A tryptophan sits on a helix of the UPF0234 protein KDB29_00995, from a Planctomycetota bacterium, flanked by an arginine and an aspartate. The site it belongs to also takes in a methionine and several acidic side chains, so a binder here meets both greasy surface and charge.

The target sequence: MADSSMDIMATVDVHEVDNAWQQAVKEIGQRWDFKGKTAELEWNKAEKKVTITAADSMVLEAMLDIFKTKLAKRGINTKAMEHKSEEPAAGGAMRHIYTIIDGIPSDKAKEITKMIKAAKYKVQASIQGDVIRVTGKSRDVLQEIQQAVKDMDLPLPISFGNYK

The starting design, a helical minibinder of 66 residues: QRRRRALSEAEKRLYLAFMDFLNELLERQGPSERAIRLIEQVATHFRNREHARAFRLFAEFVRANQ

In silico complex, binder last:
């Protein structure tokens, strides 16, 4: 009986983030309710940093919704947007800063492996860089682990792949 | 000073859907001074944290246009 395996991942295609950002900037520029108002959506691919600068909270909420919609249409789990900070901006505007999660953060990887160990699944779970590899004899157990990870409702773009 | 409650998630979604609708209407049918003024009034009331007034203006607009 051969072992089965899968990877637990939080992978985001940053090229698709760039494409979603371009589409969001275009729509933001067309909005009548933003006319004459600060509405700037910045994407720094190298830092995976998203900065929203908006005249007021409702402009900011609308810009966030526009961007999340473009991300979702490109298959990006919007849980990938991690809120980092809020700060005032010039002229009474507001600025919200997010990062795009790409890969499982080490603290969350430890949280997942701890859950797997505590639940006593008959598997080996190891942290392999920014993924978790889970190996066991039963594909049904791997599927149970998938559901258990989903039930944790982590603020991550969780996906599963590299089935063997 | 009058306290203003934060918008619920449902109220935020309604506001966003309304503004999407008005922007699509203006795109489809061209400029309407009434729709542009409504966008400006609703945005102003939200900026001033007068959310009930914003939703009343939207409801009145919907009623007046079927």
């Amino acid at each position: 009986m051969a072992d089965s395996s899968m990877d637990i991942m939080a992978t985001v295609d940053v090229h698709e983030v760039d494409n979603a950002w371009q589409q969001a900037v275009k729509e933001i520029g067309q909005r009548w309710d933003f006319k004459g108002k600060t509405a700037e959506l910045e994407w720094n691919k190298a830092e995976k940093k998203v900065t929203i600068t908006a005249a007021d909270s409702m402009v900011l909420e609308a810009m966030l919704d526009i961007f999340k919609t473009k991300l979702a249409k490109r298959g990006i789990n919007t849980k990938a947007m991690e809120h980092k900070s809020e700060e005032p901006a010039a002229g009474g505007a507001m600025r919200h800063i997010y990062t795009i999660i790409d890969g499982i953060p080490s603290d969350k990887a430890k949280e997942i492996t701890k859950m797997i160990k505590a639940a006593k699944y008959k598997v080996q779970a190891s942290i392999q860089g920014d993924v978790i590899r889970v190996t066991g004899k039963s594909r049904d157990v791997l599927q149970e682990i998938q559901q258990a990870v989903k039930d944790m409702d982590l603020p991550l773009p969780i996906s599963f792949g590299n089935y063997k | 000073q009058r306290r203003r409650r934060a918008l619920s998630e449902a109220e935020k979604r309604l506001y966003l859907a309304f503004m999407d609708f008005l922007n699509e209407l203006l795109e489809r049918q061209g400029p309407s001074e009434r729709a542009i003024r409504l966008i400006e009034q609703v945005a102003t009331h939200f900026r001033n944290r007068e959310h009930a007034r914003a939703f009343r203006l939207f409801a009145e607009f919907v009623r007046a246009n079927q």

Every structure and outcome here is computed by a predictive model, and none is measured in an experiment. Each step makes one swap in the parent, meaning the best design so far.

At the outset, the binder's first helix runs along the site, meeting target R31, W32 and D33 at one end and target M58, E61, A62 and D65 at the other. Binder I36 and I39, on the second helix, also lean on target W32.

Problem: What does N23V, in the binder's first helix, do to the interface?

Solution: The modelled interface deteriorates, and the starting design stays. Binder N23 lies against target R31 and W32, hydrogen bonding to the W32 backbone and to D33. With valine, the binder cannot be placed reliably, probably because a hydrocarbon side chain can make neither bond.

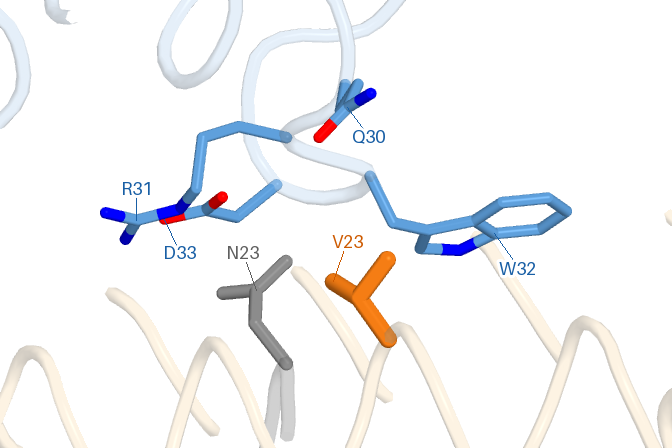
N23V beside target Q30, R31, W32 and D33, with the old side chain in gray, the new one in orange and target residues in blue. The close-ups each come from a single predicted structure, whose polar contacts are dashed; the text counts only contacts that most of the models share.

Problem: How does Y15N, earlier in the same helix, fare?

Solution: It is a poorer predicted binder, so the tyrosine remains. Binder Y15 rests on target M58, whereas the asparagine variant has no dependable docking. A short polar group is likely a poor substitute for a broad ring against methionine.

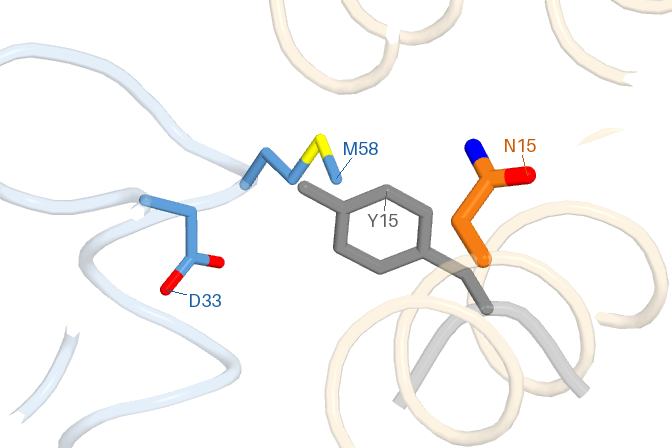
Y15N with target D33 and M58.

Problem: What comes of K12L, which trades a charge on the first helix for a branched hydrocarbon?

Solution: A large predicted gain, and this becomes the parent. Binder K12 touches target E61 and forms a salt bridge with it; leucine keeps the touch without the bridge. The binder also shifts, bringing its third-helix H51 onto target M58 and its F58 onto target W32 and D33. Meanwhile binder L7 leaves the methionine, and binder I36 and I39 leave the tryptophan. An exposed salt bridge may be worth little in water, though the gain could belong to the whole rearrangement.

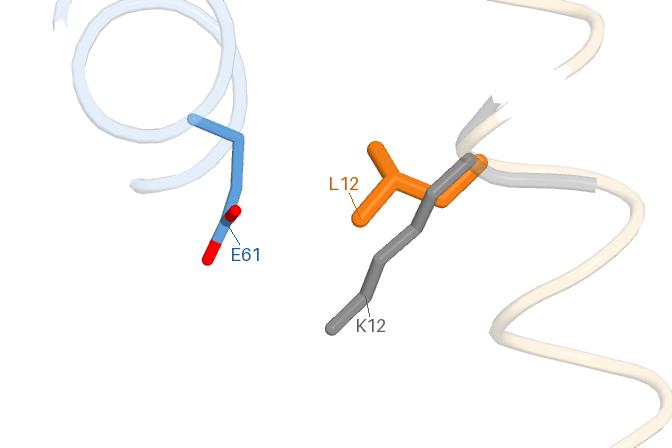
K12L next to target E61.

Problem: What happens with F61L, in the binder's third helix?

Solution: The variant is predicted to bind far more weakly and is dropped. In the parent, binder F61 lies against target W32 and K35; with leucine, no convincing complex emerges. A flat aromatic face probably covers the tryptophan and the lysine's carbon chain better than a smaller, branched group.

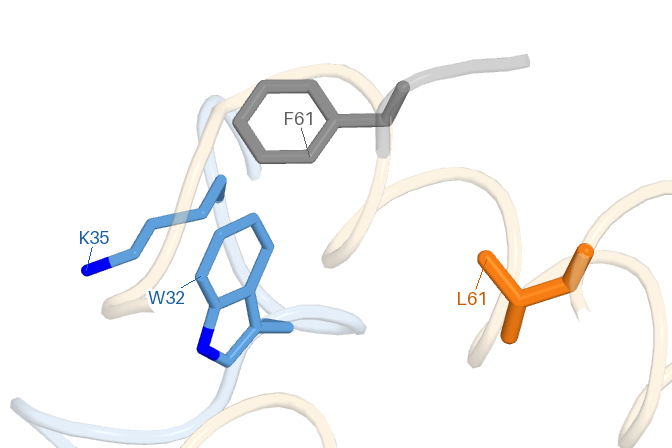
F61L laid onto the parent's pose, with target W32 and K35.

Problem: F58Y adds a hydroxyl to another third-helix ring. What follows?

Solution: A large predicted loss, so phenylalanine stays. Binder F58 contacts target W32 and D33, and the tyrosine version finds no reliable position. The hydroxyl may crowd that spot or be costly to pull out of water.

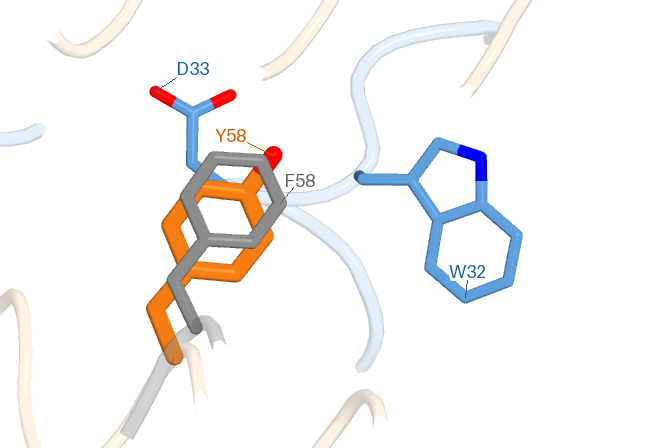
F58Y near target W32 and D33.

Problem: And H51Y, at the start of the third helix?

Solution: The modelled interface deteriorates sharply, and the parent stands. Binder H51 touches target M58, while tyrosine holds no lasting contact. The binder moves: its L7, I36 and I39 recover their original partners, but its F58 loses target W32 and D33, and its F61 loses target K35. The larger ring may not fit the parent's arrangement.

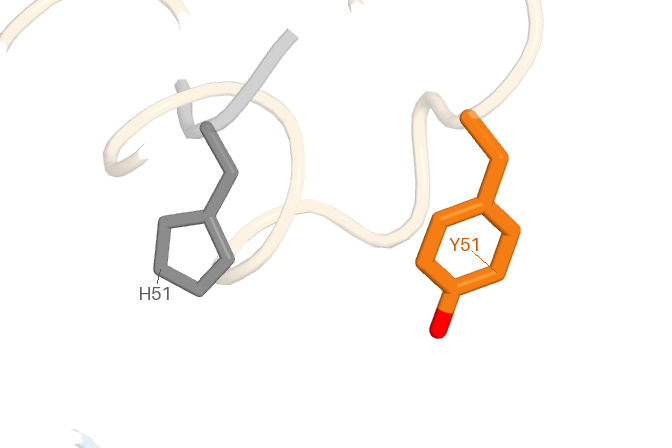
H51Y, with the parent laid onto the new pose.

Problem: What is the effect of E50H, in the loop just before that helix?

Solution: It underperforms in silico and is set aside. Binder E50 lies against target M58, which histidine fails to do. Binder I36 and I39 return to the target's tryptophan as the pose changes, while binder H51 and F58 lose their partners. The glutamate perhaps helps seat the third helix.

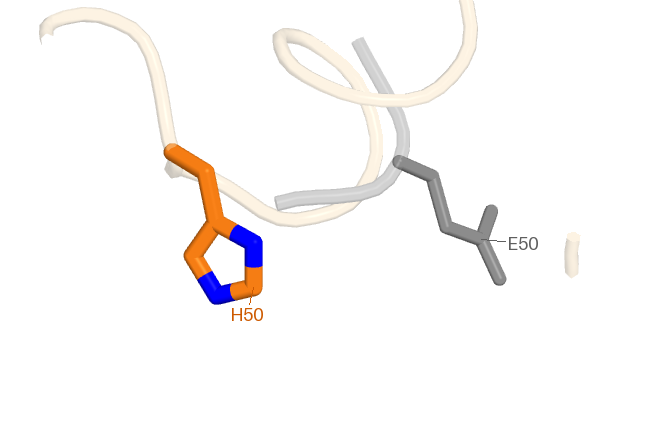
E50H, with the parent superimposed on the variant's pose.

Problem: How does F61W, a larger ring in the third helix, compare?

Solution: Predicted binding is about the same, and phenylalanine is retained. Binder W61 keeps the contact with target K35 but gives up the one with target W32. Set beside the leucine result, this suggests that a broad aromatic side chain matters more here than that particular contact.

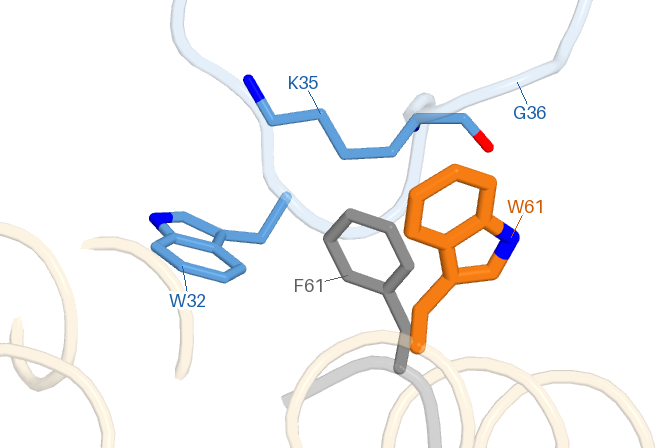
F61W with target W32, K35 and G36.

Problem: Back on the first helix, what does N23D do?

Solution: It makes a much poorer predicted binder, and asparagine stays. Binder N23 still touches target R31 and hydrogen bonds to target D33 and the W32 backbone; the aspartate variant cannot be docked with confidence. Aspartate has nearly the same shape, but lacks the amide's donor hydrogens and would bring negative charge up to D33. Valine cannot donate either, which points to donation as the requirement.

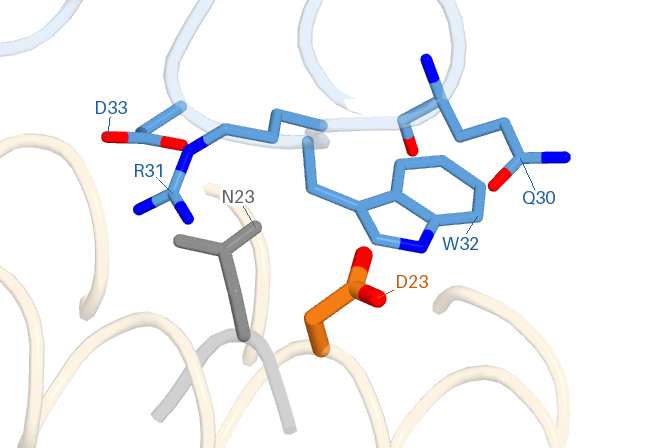
N23D among target Q30, R31, W32 and D33.

Problem: What happens when A43Y puts a large side chain on the second helix?

Solution: The modelled interface improves, and the swap is carried forward. Alanine has no consistent partner, whereas binder Y43 reaches target K37, D56 and M58 and hydrogen bonds to D56. The binder shifts again, its H51 and F58 letting go as its L7 regains target M58 and its I36 and I39 regain target W32. Tyrosine seems to suit this mixed patch, offering a ring to the carbon chains and a hydroxyl to the acid.

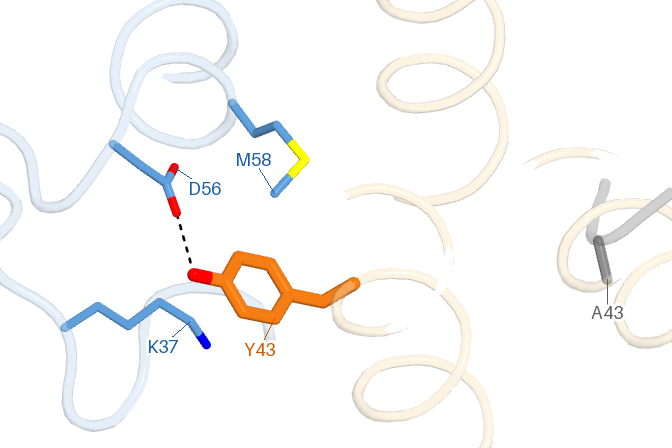
A43Y with target K37, D56 and M58, the parent laid onto the new pose.

Problem: How does the design respond to M19Q, in the middle of the first helix?

Solution: With a steep predicted loss, so methionine is kept. Binder M19 sits against target D33, and glutamine leaves the binder's placement uncertain. Although an amide could in principle pair with that acid, the position appears to need a flexible nonpolar side chain.

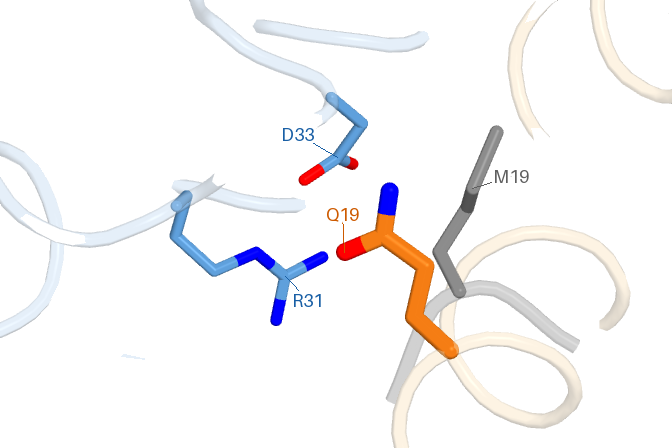
M19Q laid onto the parent's pose, with target R31 and D33.

Problem: L7I moves a side-chain branch point in the binder's opening loop. What is the result?

Solution: The variant is predicted to bind more tightly and becomes the parent. Leucine touches target M58; isoleucine touches both M58 and E61. Binder R5 also gains a salt bridge to target E61, while binder R47 comes off the methionine. Branching nearer the backbone may steady the loop against the target.

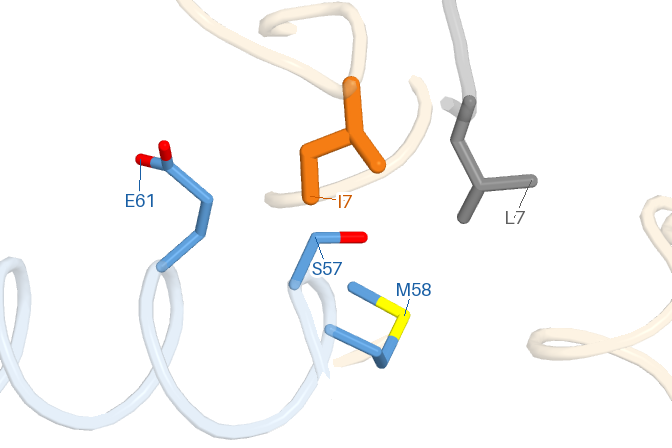
L7I beside target S57, M58 and E61.

Problem: What about Y43P, in the second helix?

Solution: It underperforms badly in silico and is discarded. Proline replaces neither the tyrosine's contact with target K37 nor its hydrogen bond to target D56. The pose changes too, pulling binder I7 off target M58 and E61 and breaking a hydrogen bond from binder Y15 to target D33. Beyond its short reach, proline probably distorts the helix.

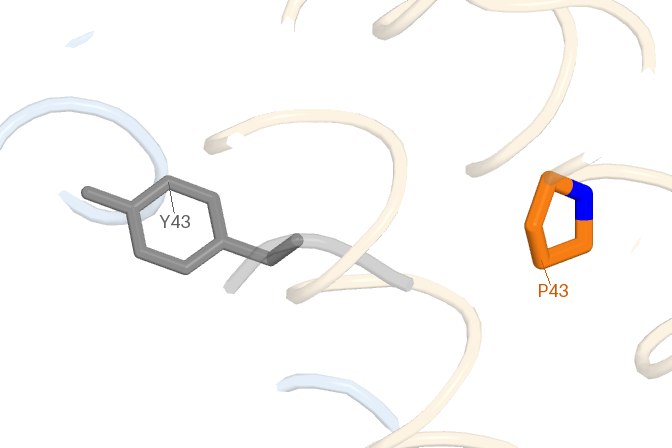
Y43P, with the parent laid onto the new pose.

Problem: How does proline do in the opening loop, as A6P?

Solution: The prediction is essentially level, and alanine stays. Binder A6 only grazes target S57 and E61, and proline has no regular contact. The bridge from binder R5 to target E61 goes, and binder E9 nears the like-charged target D65, but binder Y15 picks up target A62. These changes may be minor or may offset one another.

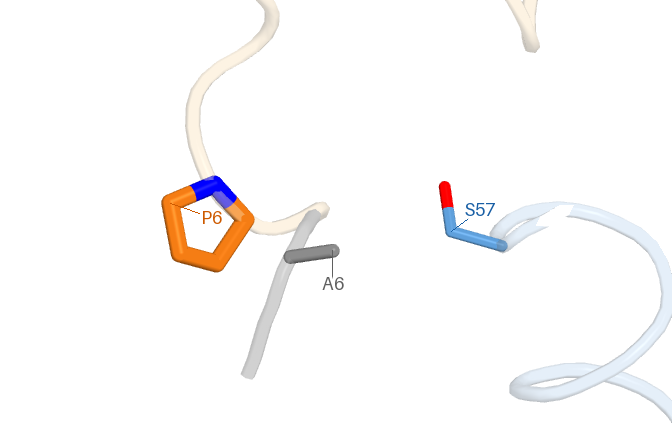
A6P near target S57.

Problem: What does L12K, restoring the first helix's original lysine, do in this parent?

Solution: The design is predicted to bind more weakly, so leucine remains. Binder L12 now lies along target E61 and D65. Lysine recovers its bridge to E61, but the binder shifts and loses the bridges from its R5 to target E61 and its R13 to target D65, along with the contact between its I7 and target M58. Leucine is thus favored in two backgrounds, possibly because it lets the surrounding residues settle better.

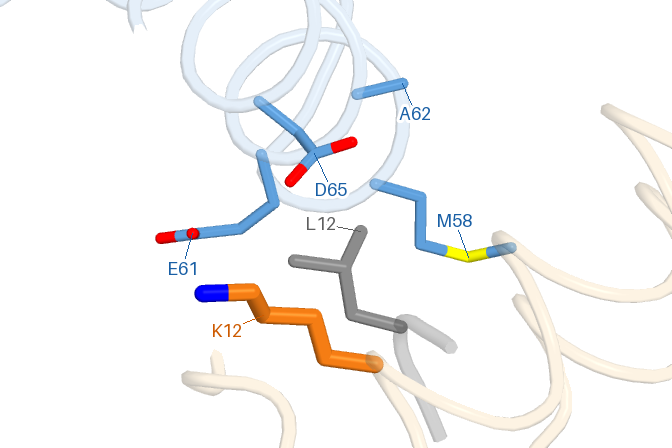
L12K with target M58, E61, A62 and D65.

Problem: What comes of Q1M, at the binder's amino terminus?

Solution: There is no appreciable predicted change, and the parent is kept. Binder Q1 just brushes target H83, and methionine finds no stable partner, so there seems to be little at stake.

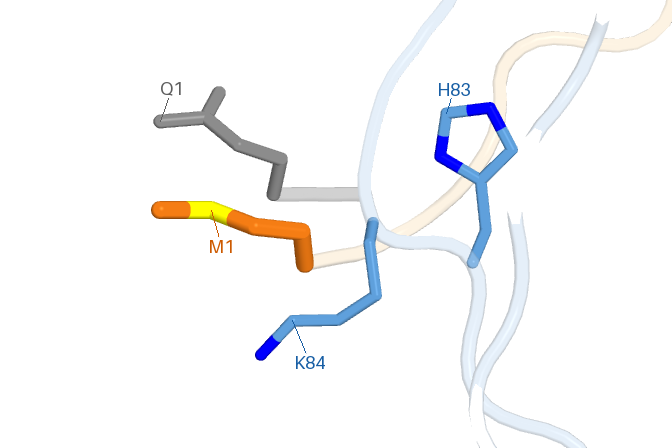
Q1M near target H83 and K84.

Problem: How does I36L, on the second helix, turn out?

Solution: It performs about equally in silico, and isoleucine stays. Either side chain rests on target W32, and an added contact between binder Y43 and target D56 brings no clear benefit. This side of the tryptophan apparently accepts either hydrocarbon shape.

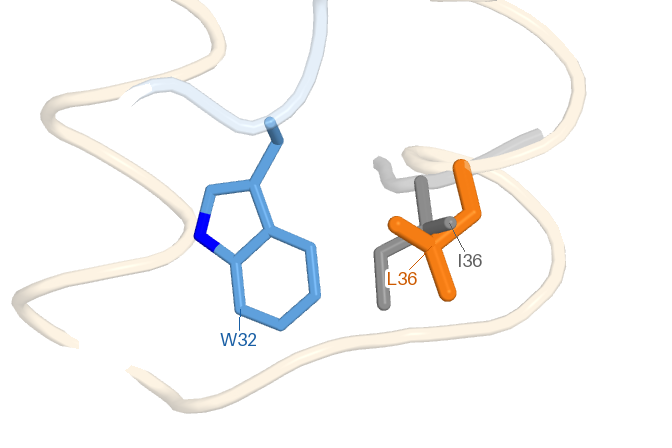
I36L beside target W32.

Problem: What follows from I7T, in the opening loop?

Solution: A predicted loss, and the swap is rejected. Threonine does not maintain isoleucine's contacts with target M58 and E61, and binder R5 loses its bridge to that glutamate. Since threonine also branches near the backbone, branching alone seems insufficient without nonpolar bulk.

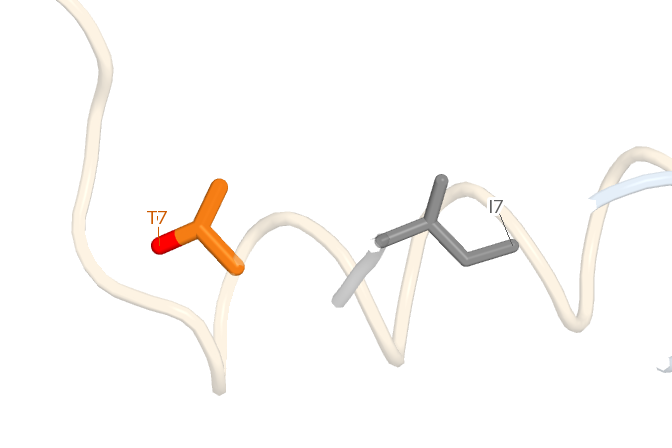
I7T, with the parent superimposed on the variant's pose.

Problem: What does R2V do by removing a positive charge from the same loop?

Solution: The modelled interface is about as good as before, and the parent stands. Neither arginine nor valine engages the target consistently, which probably explains the indifference.

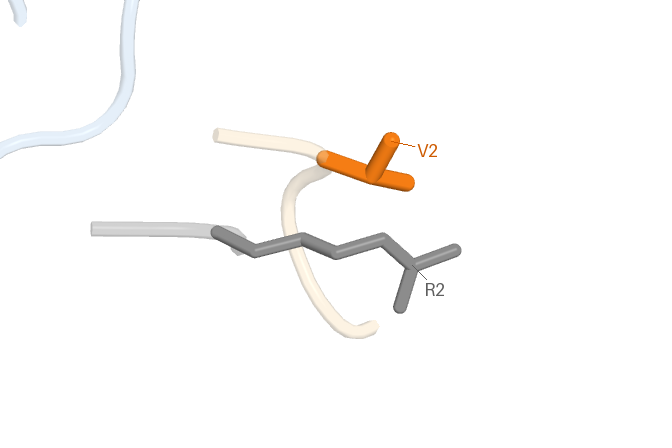
R2V, with the parent laid onto the new pose.

The best design overall carries L7I, K12L and A43Y. It is a far better predicted binder than the start, and its interface is modelled with confidence.

Its sequence: QRRRRAISEAELRLYLAFMDFLNELLERQGPSERAIRLIEQVYTHFRNREHARAFRLFAEFVRANQ

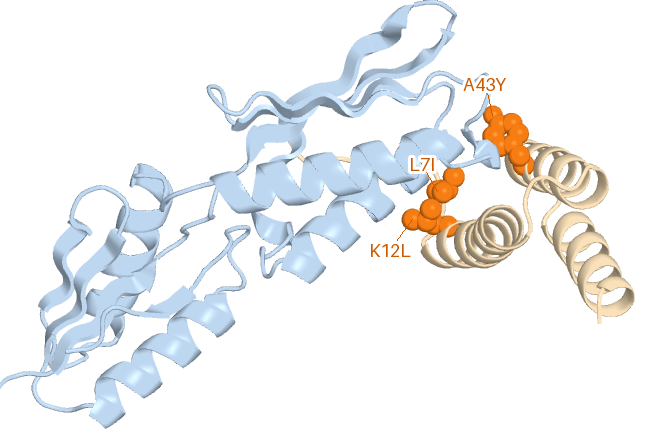
The whole final complex, with the target in pale blue, the binder in pale orange and side chains that differ from the start as orange spheres.

The predictions favor a binder that surrounds target W32 with nonpolar side chains, here L26, P31, I36 and I39, with leucine serving equally at 36. Beside them, binder position 23 wants asparagine, apparently as a hydrogen bond donor to the W32 backbone and target D33, and position 19 prefers methionine to glutamine. Tyrosines suit the mixed patches: binder Y15 spans target M58 and D33, and binder Y43 spans target K37 and D56.

Along target M58, E61 and D65, the models favor hydrocarbon at close range, with isoleucine at binder position 7 and leucine at 12. The salt bridges there come from binder R3, R5 and R13, although no swap tests them directly. Binder E50, H51, F58 and F61 matter in an earlier pose but lie outside the final interface, while positions 1, 2 and 6 tolerate the swaps tried.

What the predictions disfavor in the binder is valine or an acid at 23, small polar groups at 7 and 15, proline at helical position 43, and lysine at 12, even though it forms a salt bridge with the target.